# Antibody replacements against a GCN5-related N-acetyltransferase

Target, a GCN5-related N-acetyltransferase from Eggerthellaceae: MTCDPSTPTIREATQQDAAAIARLAEDAGMGTLTPRGTSYVALDGDRIVGFIRIVEAEGDRYVSPIVVDPQARRLGVGRALMQDARTRYGALLFVARGPAVPFYTALGCEQVERERISPDLGEDCDTCPDFAACRPVPMIYR

Starting antibody Fv, numbered sequentially along each chain: VH: QVQLKQSDAELVKPGASVKISCKASGYNFTDRAMHWVKQKPEQGLDWIGYIYPKNDKTKYNEKFKDKVTLTADKSSSTASMHLNSLTSEDSAVYFCKRYVRDELYWGQGTTLTVSS VL: DILMTQSHKFMSTSVGDRVSITCKASQDVRRVLAWYQQKPGRSPKVLIYSASNRNTGVPDRFTGSGSGTDFTLTISNVQSEDLTDYFCQQSYPYPTTFGVGTKLELK

Co-folded model of the target and the binder:
Amino acid sequence: MTCDPSTPTIREATQQDAAAIARLAEDAGMGTLTPRGTSYVALDGDRIVGFIRIVEAEGDRYVSPIVVDPQARRLGVGRALMQDARTRYGALLFVARGPAVPFYTALGCEQVERERISPDLGEDCDTCPDFAACRPVPMIYR
Amino acid sequence: QVQLKQSDAELVKPGASVKISCKASGYNFTDRAMHWVKQKPEQGLDWIGYIYPKNDKTKYNEKFKDKVTLTADKSSSTASMHLNSLTSEDSAVYFCKRYVRDELYWGQGTTLTVSS
Amino acid sequence: DILMTQSHKFMSTSVGDRVSITCKASQDVRRVLAWYQQKPGRSPKVLIYSASNRNTGVPDRFTGSGSGTDFTLTISNVQSEDLTDYFCQQSYPYPTTFGVGTKLELK
């Protein structure tokens, strides 16, 4: 018995997606995102199940942030978003929460020096009142 | 070409202050932090801190917080390190360093000698 | 602060030998560790980043290994130009910290 694999559709976000993106970000504890970069949404049917935002700083591209609806994690949404962004932009820099490092390592991402990350884009991890609980890890998806 | 050019060697007396500069060229000065490192021959290297020229954000190694002030001048693409109340323990080679794209660049170093 | 310990300040070797320089962190630094080479009067040159990745232009006789707290730089087939200083740097948390270095000398 063979079913078509259910892979999320990924497209650039539009203004109609803003409320869903904001809700995903808020539910993930990120507060209000600044208006910068380019966002892409992952869809399961008509439902937005995740997004990724790519921010450019001269010569580098950052994932800041990537959010997957917890109800949709088993659909490979995070992998699909990261792979799609990697295809569009080349190498991607980001900071990962410690518990997510195994996921990114399995995707083929490497850990990099903290100096490789712009203070502007890693600032939340630098200013976290409990750095040990955040356990941020600078990474690159080459 | 990308270049970090540091100011010339300094010979100063104890108790004085000094400014060591690092001029950046060949890339956008404001997009990365400029880091500073102290090197003494038998004692190895110490990270001093960074300045982020975009908004003048600094982070200091606590060891240097009362000794060093980092500044940046966007118009001249120059980062500067100010050292105060100099003693013989401040005699060292000082480096600026930063990433440009995916490569790490170091300045050539500035030798500071504190002698009476 | 994370203390980076290189157990040998000096190591004696001969051209053609294989040598391993160790670096131990006082706390877990994941894989966020670099190895540098520095020749007298010169700026440090990064050899290995992210524990095991060779930097562009670095000969393949230089290899890095380890994670967590124990790291090794191995130089196979030592050349005369390799007889200089080597040190590690962790860049996981601030303050980023360095080993004091290991000087590789001719036997």

All structures and binding outcomes here are computed predictions, with no experimental measurements behind them.

## Heavy-chain R to I at positions 32 and 101; light-chain R to L at 31, S to T at 91

The predicted binding verdict on these replacements: worsened. Heavy-chain I32 loses the salt bridge to target D60, while I101 keeps its backbone hydrogen bond to target R116. Light-chain L31 and T91 give up hydrogen bonds to target Q111, R114 and E115. Lost polar pairing probably costs binding, though no replacement is isolated. The starting design remains the incumbent.

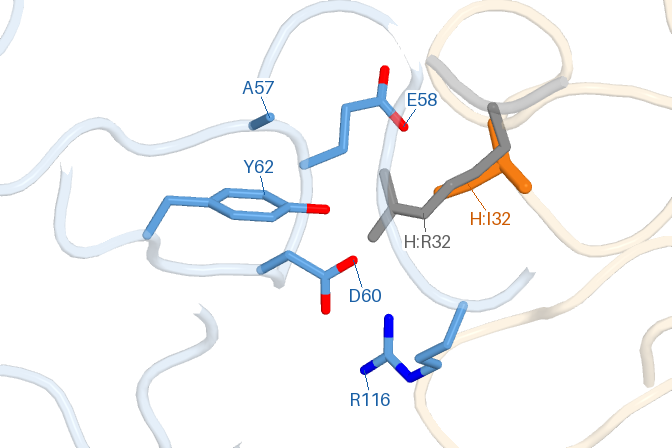
Heavy-chain R (gray) to I (orange) at position 32, with target E58, D60 and R116 (blue). The close-ups each come from a single predicted structure, whose polar contacts are dashed; the discussion ignores those that don't recur across predictions.

## Light-chain Y to R at position 94

Taken alone, the R94 mutant is predicted to bind far less tightly than the incumbent. Light-chain Y94 rests against target R114, and arginine would plausibly bring like charges together. The mutant cannot be placed reliably, so its contacts are unknown.

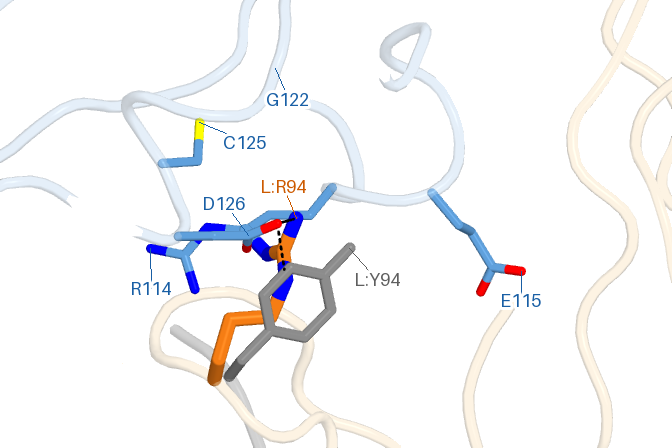
Light-chain Y to R at position 94, with target R114 and E115.

## Heavy-chain R to K at position 32

Modelled engagement of the target by the K32 mutant intensifies. Lysine preserves the salt bridge to target D60 and adds a salt bridge, backbone hydrogen bond and packing with target E58. The shorter cation seems to fit this acidic patch better, despite target R116 nearby. This mutant becomes the incumbent.

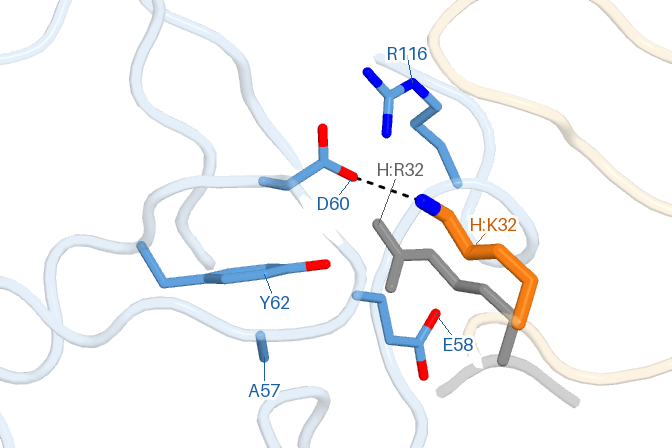
Heavy-chain R to K at position 32, with target E58, D60 and R116.

## Heavy-chain D to K at position 31

Under this charge reversal, predicted binding is worse. Both side chains lie against target E58, and lysine forms no salt bridge with it. The contacts leave the loss unexplained.

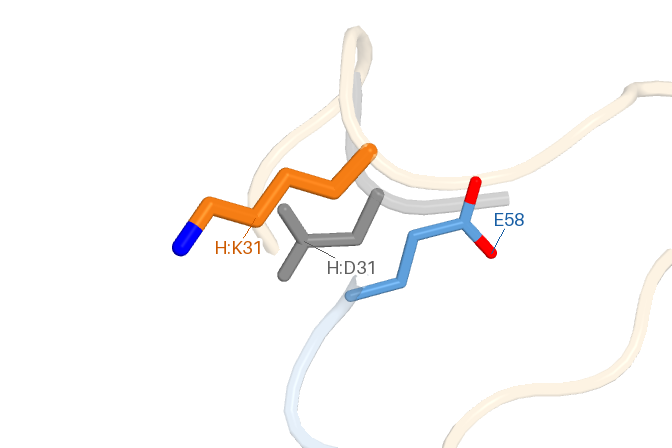
Heavy-chain D to K at position 31, with target E58.

## Heavy-chain D to N at position 31, Y to V at 52; light-chain R to H at 31, V to L at 32

In predicted binding, this mutant is severely impaired. Target D120 loses its packing with heavy-chain position 52 and its salt bridge with heavy-chain K54. Light-chain L32 shifts from target E113 toward Q111, V112 and P138, while light-chain S50 and S91 lose backbone hydrogen bonds. New hydrogen bonds from position 31 of both chains apparently cannot compensate.

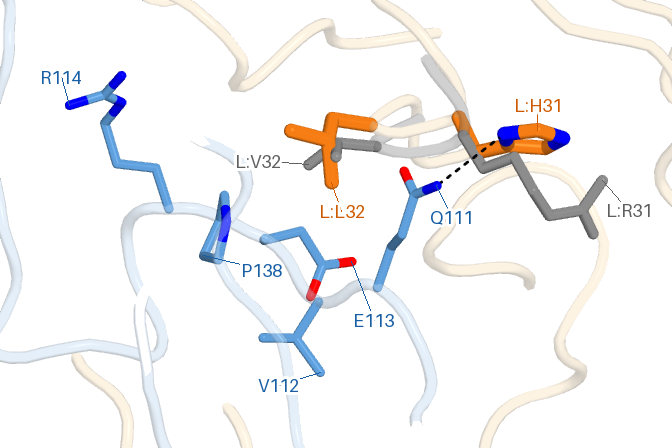
Light-chain V to L at position 32 and R to H at 31, with target Q111, E113 and P138.

## Heavy-chain D to E at position 31, N to D at 55; light-chain R to F at 30, P to L at 93

The computed binding verdict on this combination: improved. Where light-chain R30 touches only target V137, F30 also covers G98, V101 and R135. Light-chain L93 reaches target F131, and light-chain D28 pairs with target R135. Added nonpolar burial probably outweighs some lost hydrogen bonds and the like charges of heavy-chain D55 and target D120. All four replacements pass together into the incumbent.

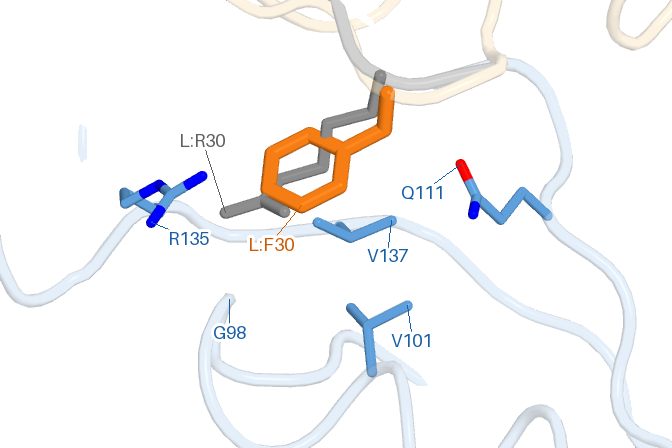
Light-chain R to F at position 30, with target G98, V101, R135 and V137.

## Heavy-chain Y to I at position 50; light-chain F to R at 30, Y to F at 92, L to Y at 93

Taken as a whole, this mutant is expected to bind far less tightly than the incumbent. The original residues cover target P119, V101, V137 and F131, among others. Disturbed nonpolar packing is a plausible cause, but no dependable structure emerges to show it.

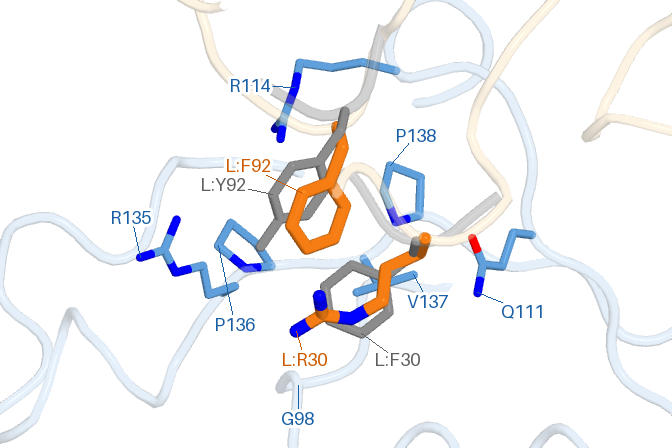
Light-chain Y to F at position 92 and F to R at 30, with target R114, R135 and V137.

## Heavy-chain E to D at position 31

Predicted engagement by the D31 mutant persists essentially unchanged. Either acid leans on target E58, suggesting that the extra methylene matters little. The incumbent keeps glutamate.

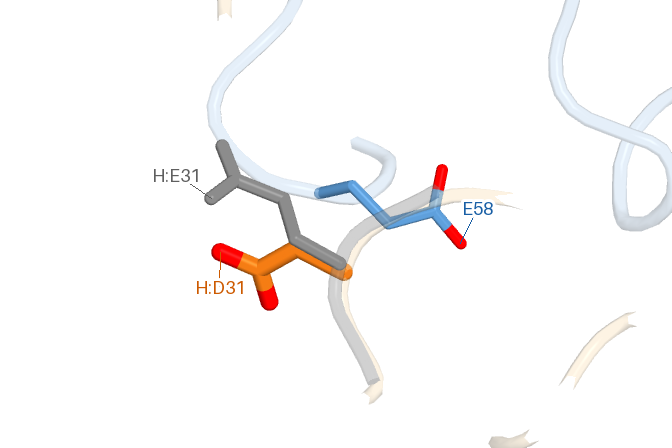
Heavy-chain E to D at position 31, with target E58.

## Heavy-chain Y to R at position 52

Under this replacement, computed binding is about the same. Tyrosine's hydrogen bonds to target E58 and S118 give way to salt bridges with E58 and D120, while heavy-chain K54 loses its own bridge to target D120. The exchange appears to balance, and tyrosine stays.

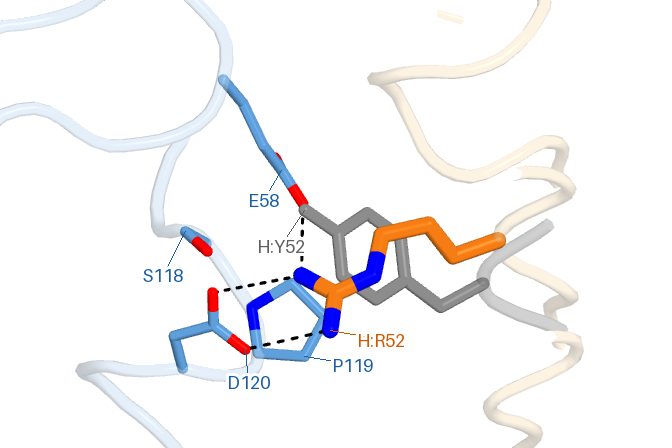
Heavy-chain Y to R at position 52, with target E58, S118, P119 and D120.

## Light-chain R to H at position 31, A to K at 34, L to W at 93, Y to W at 94

In modelled binding, this mutant is greatly impaired. Light-chain K34 gains salt bridges to target E113 and E115, but light-chain H31 loses the backbone hydrogen bond to target Q111. The tryptophans retain contact with target F131 and R114. Their bulk, or the cost of burying lysine, may contribute.

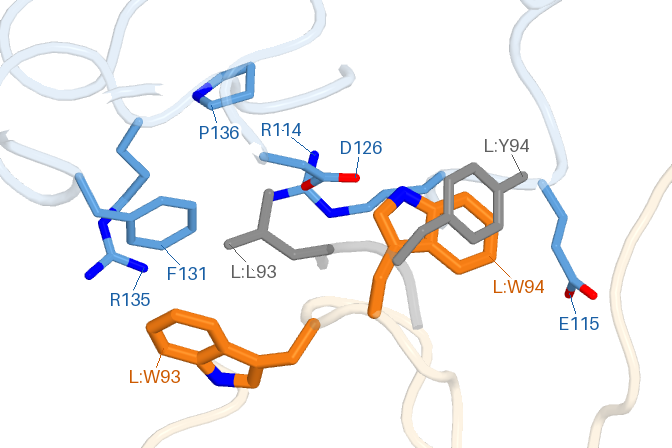
Light-chain Y to W at position 94 and L to W at 93, with target R114 and F131.

## Heavy-chain Y to M at position 50, K to R at 97; light-chain S to G at 91, L to F at 93

The predicted binding verdict on this set: worsened. Heavy-chain M50 only grazes target P119, light-chain G91 loses packing against target E113, and light-chain F30 leaves target G98 and V101. Light-chain F93 still meets target F131. Looser packing seems to outweigh a new salt bridge from heavy-chain R97 to target E113.

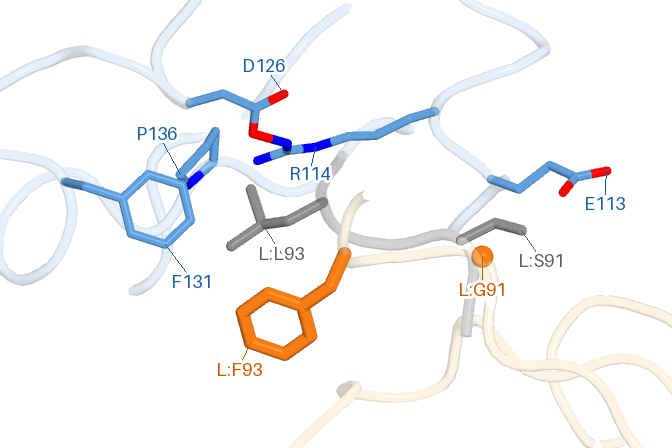
Light-chain S to G at position 91 and L to F at 93, with target E113, R114 and F131.

## Heavy-chain R to K at position 101

Taken alone, the K101 mutant is predicted to bind about as tightly as the incumbent. Its hydrogen bond to target R116 uses the backbone, which presumably explains the tolerance. Arginine stays.

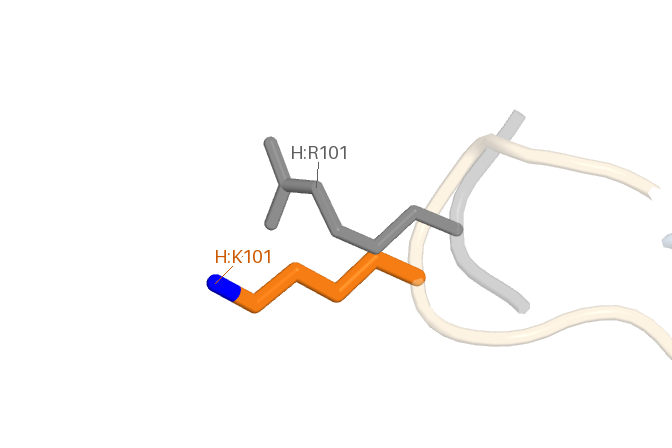
Heavy-chain R to K at position 101, with no target residue near enough to draw.

## Light-chain Y to R at position 94, in the current incumbent

Computed engagement by this R94 mutant wanes sharply. This time arginine is seen lying against target R114, as tyrosine does. That supports the inference that a cation is a poor substitute for an aromatic ring beside this positive charge.

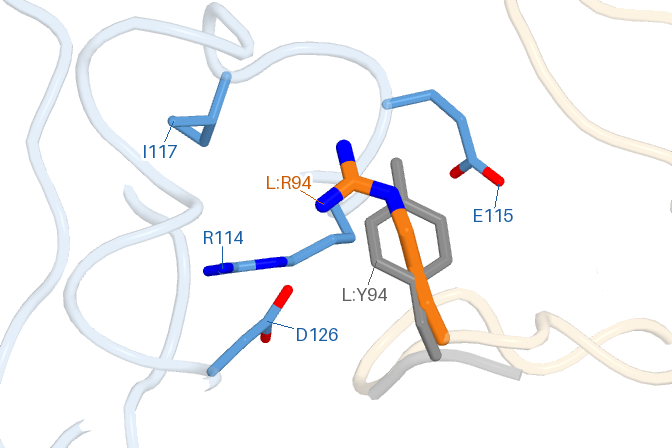
Light-chain Y to R at position 94, with target R114, E115 and D126.

## Light-chain Y to L at position 92

Under this replacement, predicted binding is essentially unaffected. Leucine loses contact with target P136 but preserves packing on V137 and the backbone hydrogen bond to R114. The ring appears dispensable, though the incumbent retains it.

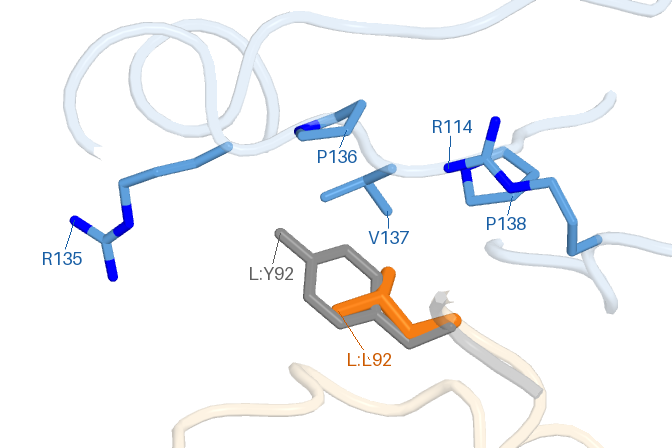
Light-chain Y to L at position 92, with target R114, P136 and V137.

## Heavy-chain Y to R at position 52, D to G at 102; light-chain Y to K at 92, Y to F at 94

In predicted binding, this mutant is impaired. Heavy-chain G102 forfeits salt bridges to target R116 and R142, and light-chain K92 loses its hold on target R114 and V137. These losses are the likelier causes, since heavy-chain R52 is tolerated alone and light-chain F94 still contacts target R114.

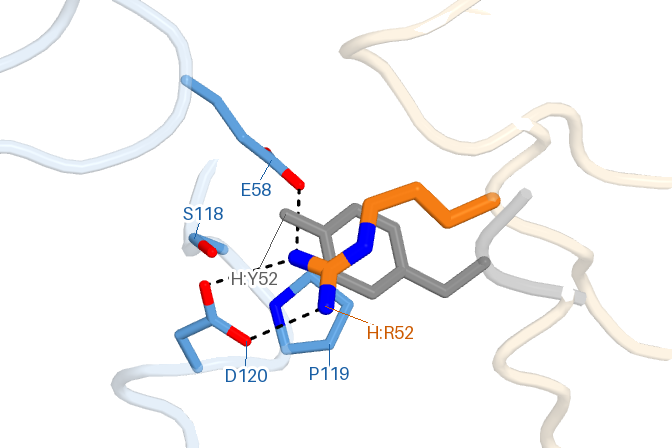
Heavy-chain Y to R at position 52, with target E58, P119 and D120.

## Light-chain F to V at position 30, V to I at 32, N to H at 55, Y to W at 94

The modelled binding verdict on these replacements: worsened. Light-chain V30 touches target Q111 and V137 but no longer reaches G98, V101 or R135. Light-chain I32 and W94 broaden their contacts, while H55 makes no lasting ones. Losing the ring at position 30 may explain the decline, though it is not tested alone.

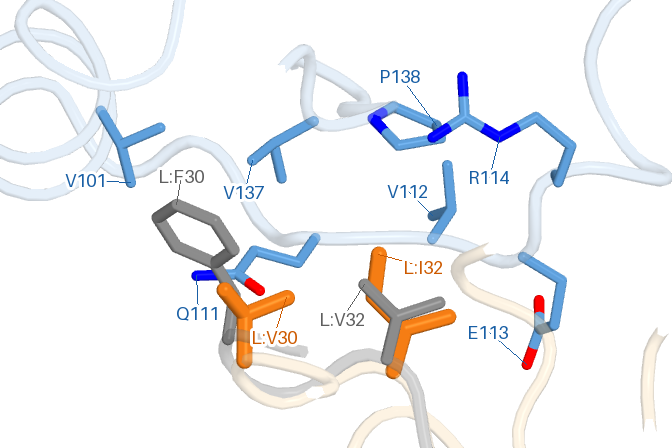
Light-chain V to I at position 32 and F to V at 30, with target V101, Q111 and V137.

## Light-chain R to K at position 31

Predicted engagement by the K31 mutant holds steady. Lysine reproduces arginine's packing and backbone hydrogen bond with target Q111, so the guanidinium group seems unnecessary. The incumbent is unchanged.

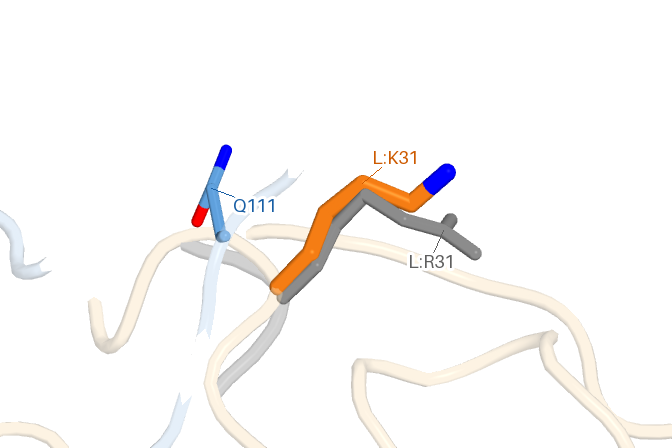
Light-chain R to K at position 31, with target Q111.

## The final design and what the target favors

The best design carries heavy-chain E31, K32 and D55 with light-chain F30 and L93, and is predicted to bind far better than the starting antibody.

Its sequence: VH: QVQLKQSDAELVKPGASVKISCKASGYNFTEKAMHWVKQKPEQGLDWIGYIYPKDDKTKYNEKFKDKVTLTADKSSSTASMHLNSLTSEDSAVYFCKRYVRDELYWGQGTTLTVSS VL: DILMTQSHKFMSTSVGDRVSITCKASQDVFRVLAWYQQKPGRSPKVLIYSASNRNTGVPDRFTGSGSGTDFTLTISNVQSEDLTDYFCQQSYLYPTTFGVGTKLELK

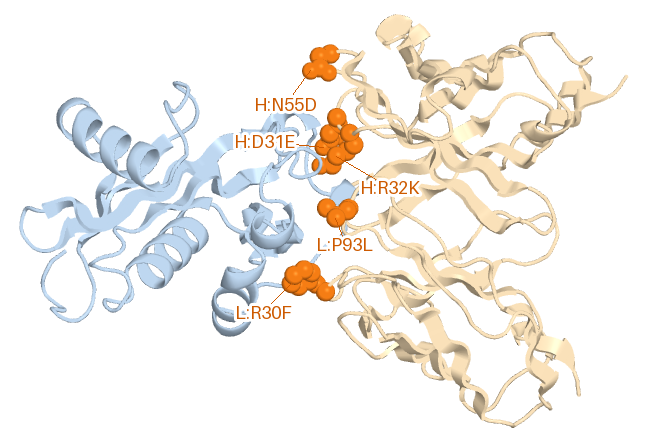
The final complex, with the target pale blue, the binder pale orange and replaced side chains as orange spheres.

On the heavy chain, the predictions favor lysine at position 32, facing target D60, and either acid over lysine at 31. They also appear to favor keeping heavy-chain Y50 against target P119 and heavy-chain D102 paired with target R116 and R142. Heavy-chain position 52 accepts tyrosine or arginine, and 101 arginine or lysine.

On the light chain, they favor nonpolar coverage: F30 over target V101 and V137, together with L93 on target F131. Light-chain Y94 suits target R114, whose hydrogen bonds with the light-chain backbone at 91 and 92 seem worth preserving. Light-chain position 92 accepts tyrosine or leucine, and 31 arginine or lysine.

The clearest thing to avoid is arginine at light-chain position 94. More tentatively, the predictions discourage giving up established packing and backbone hydrogen bonds in exchange for extra salt bridges.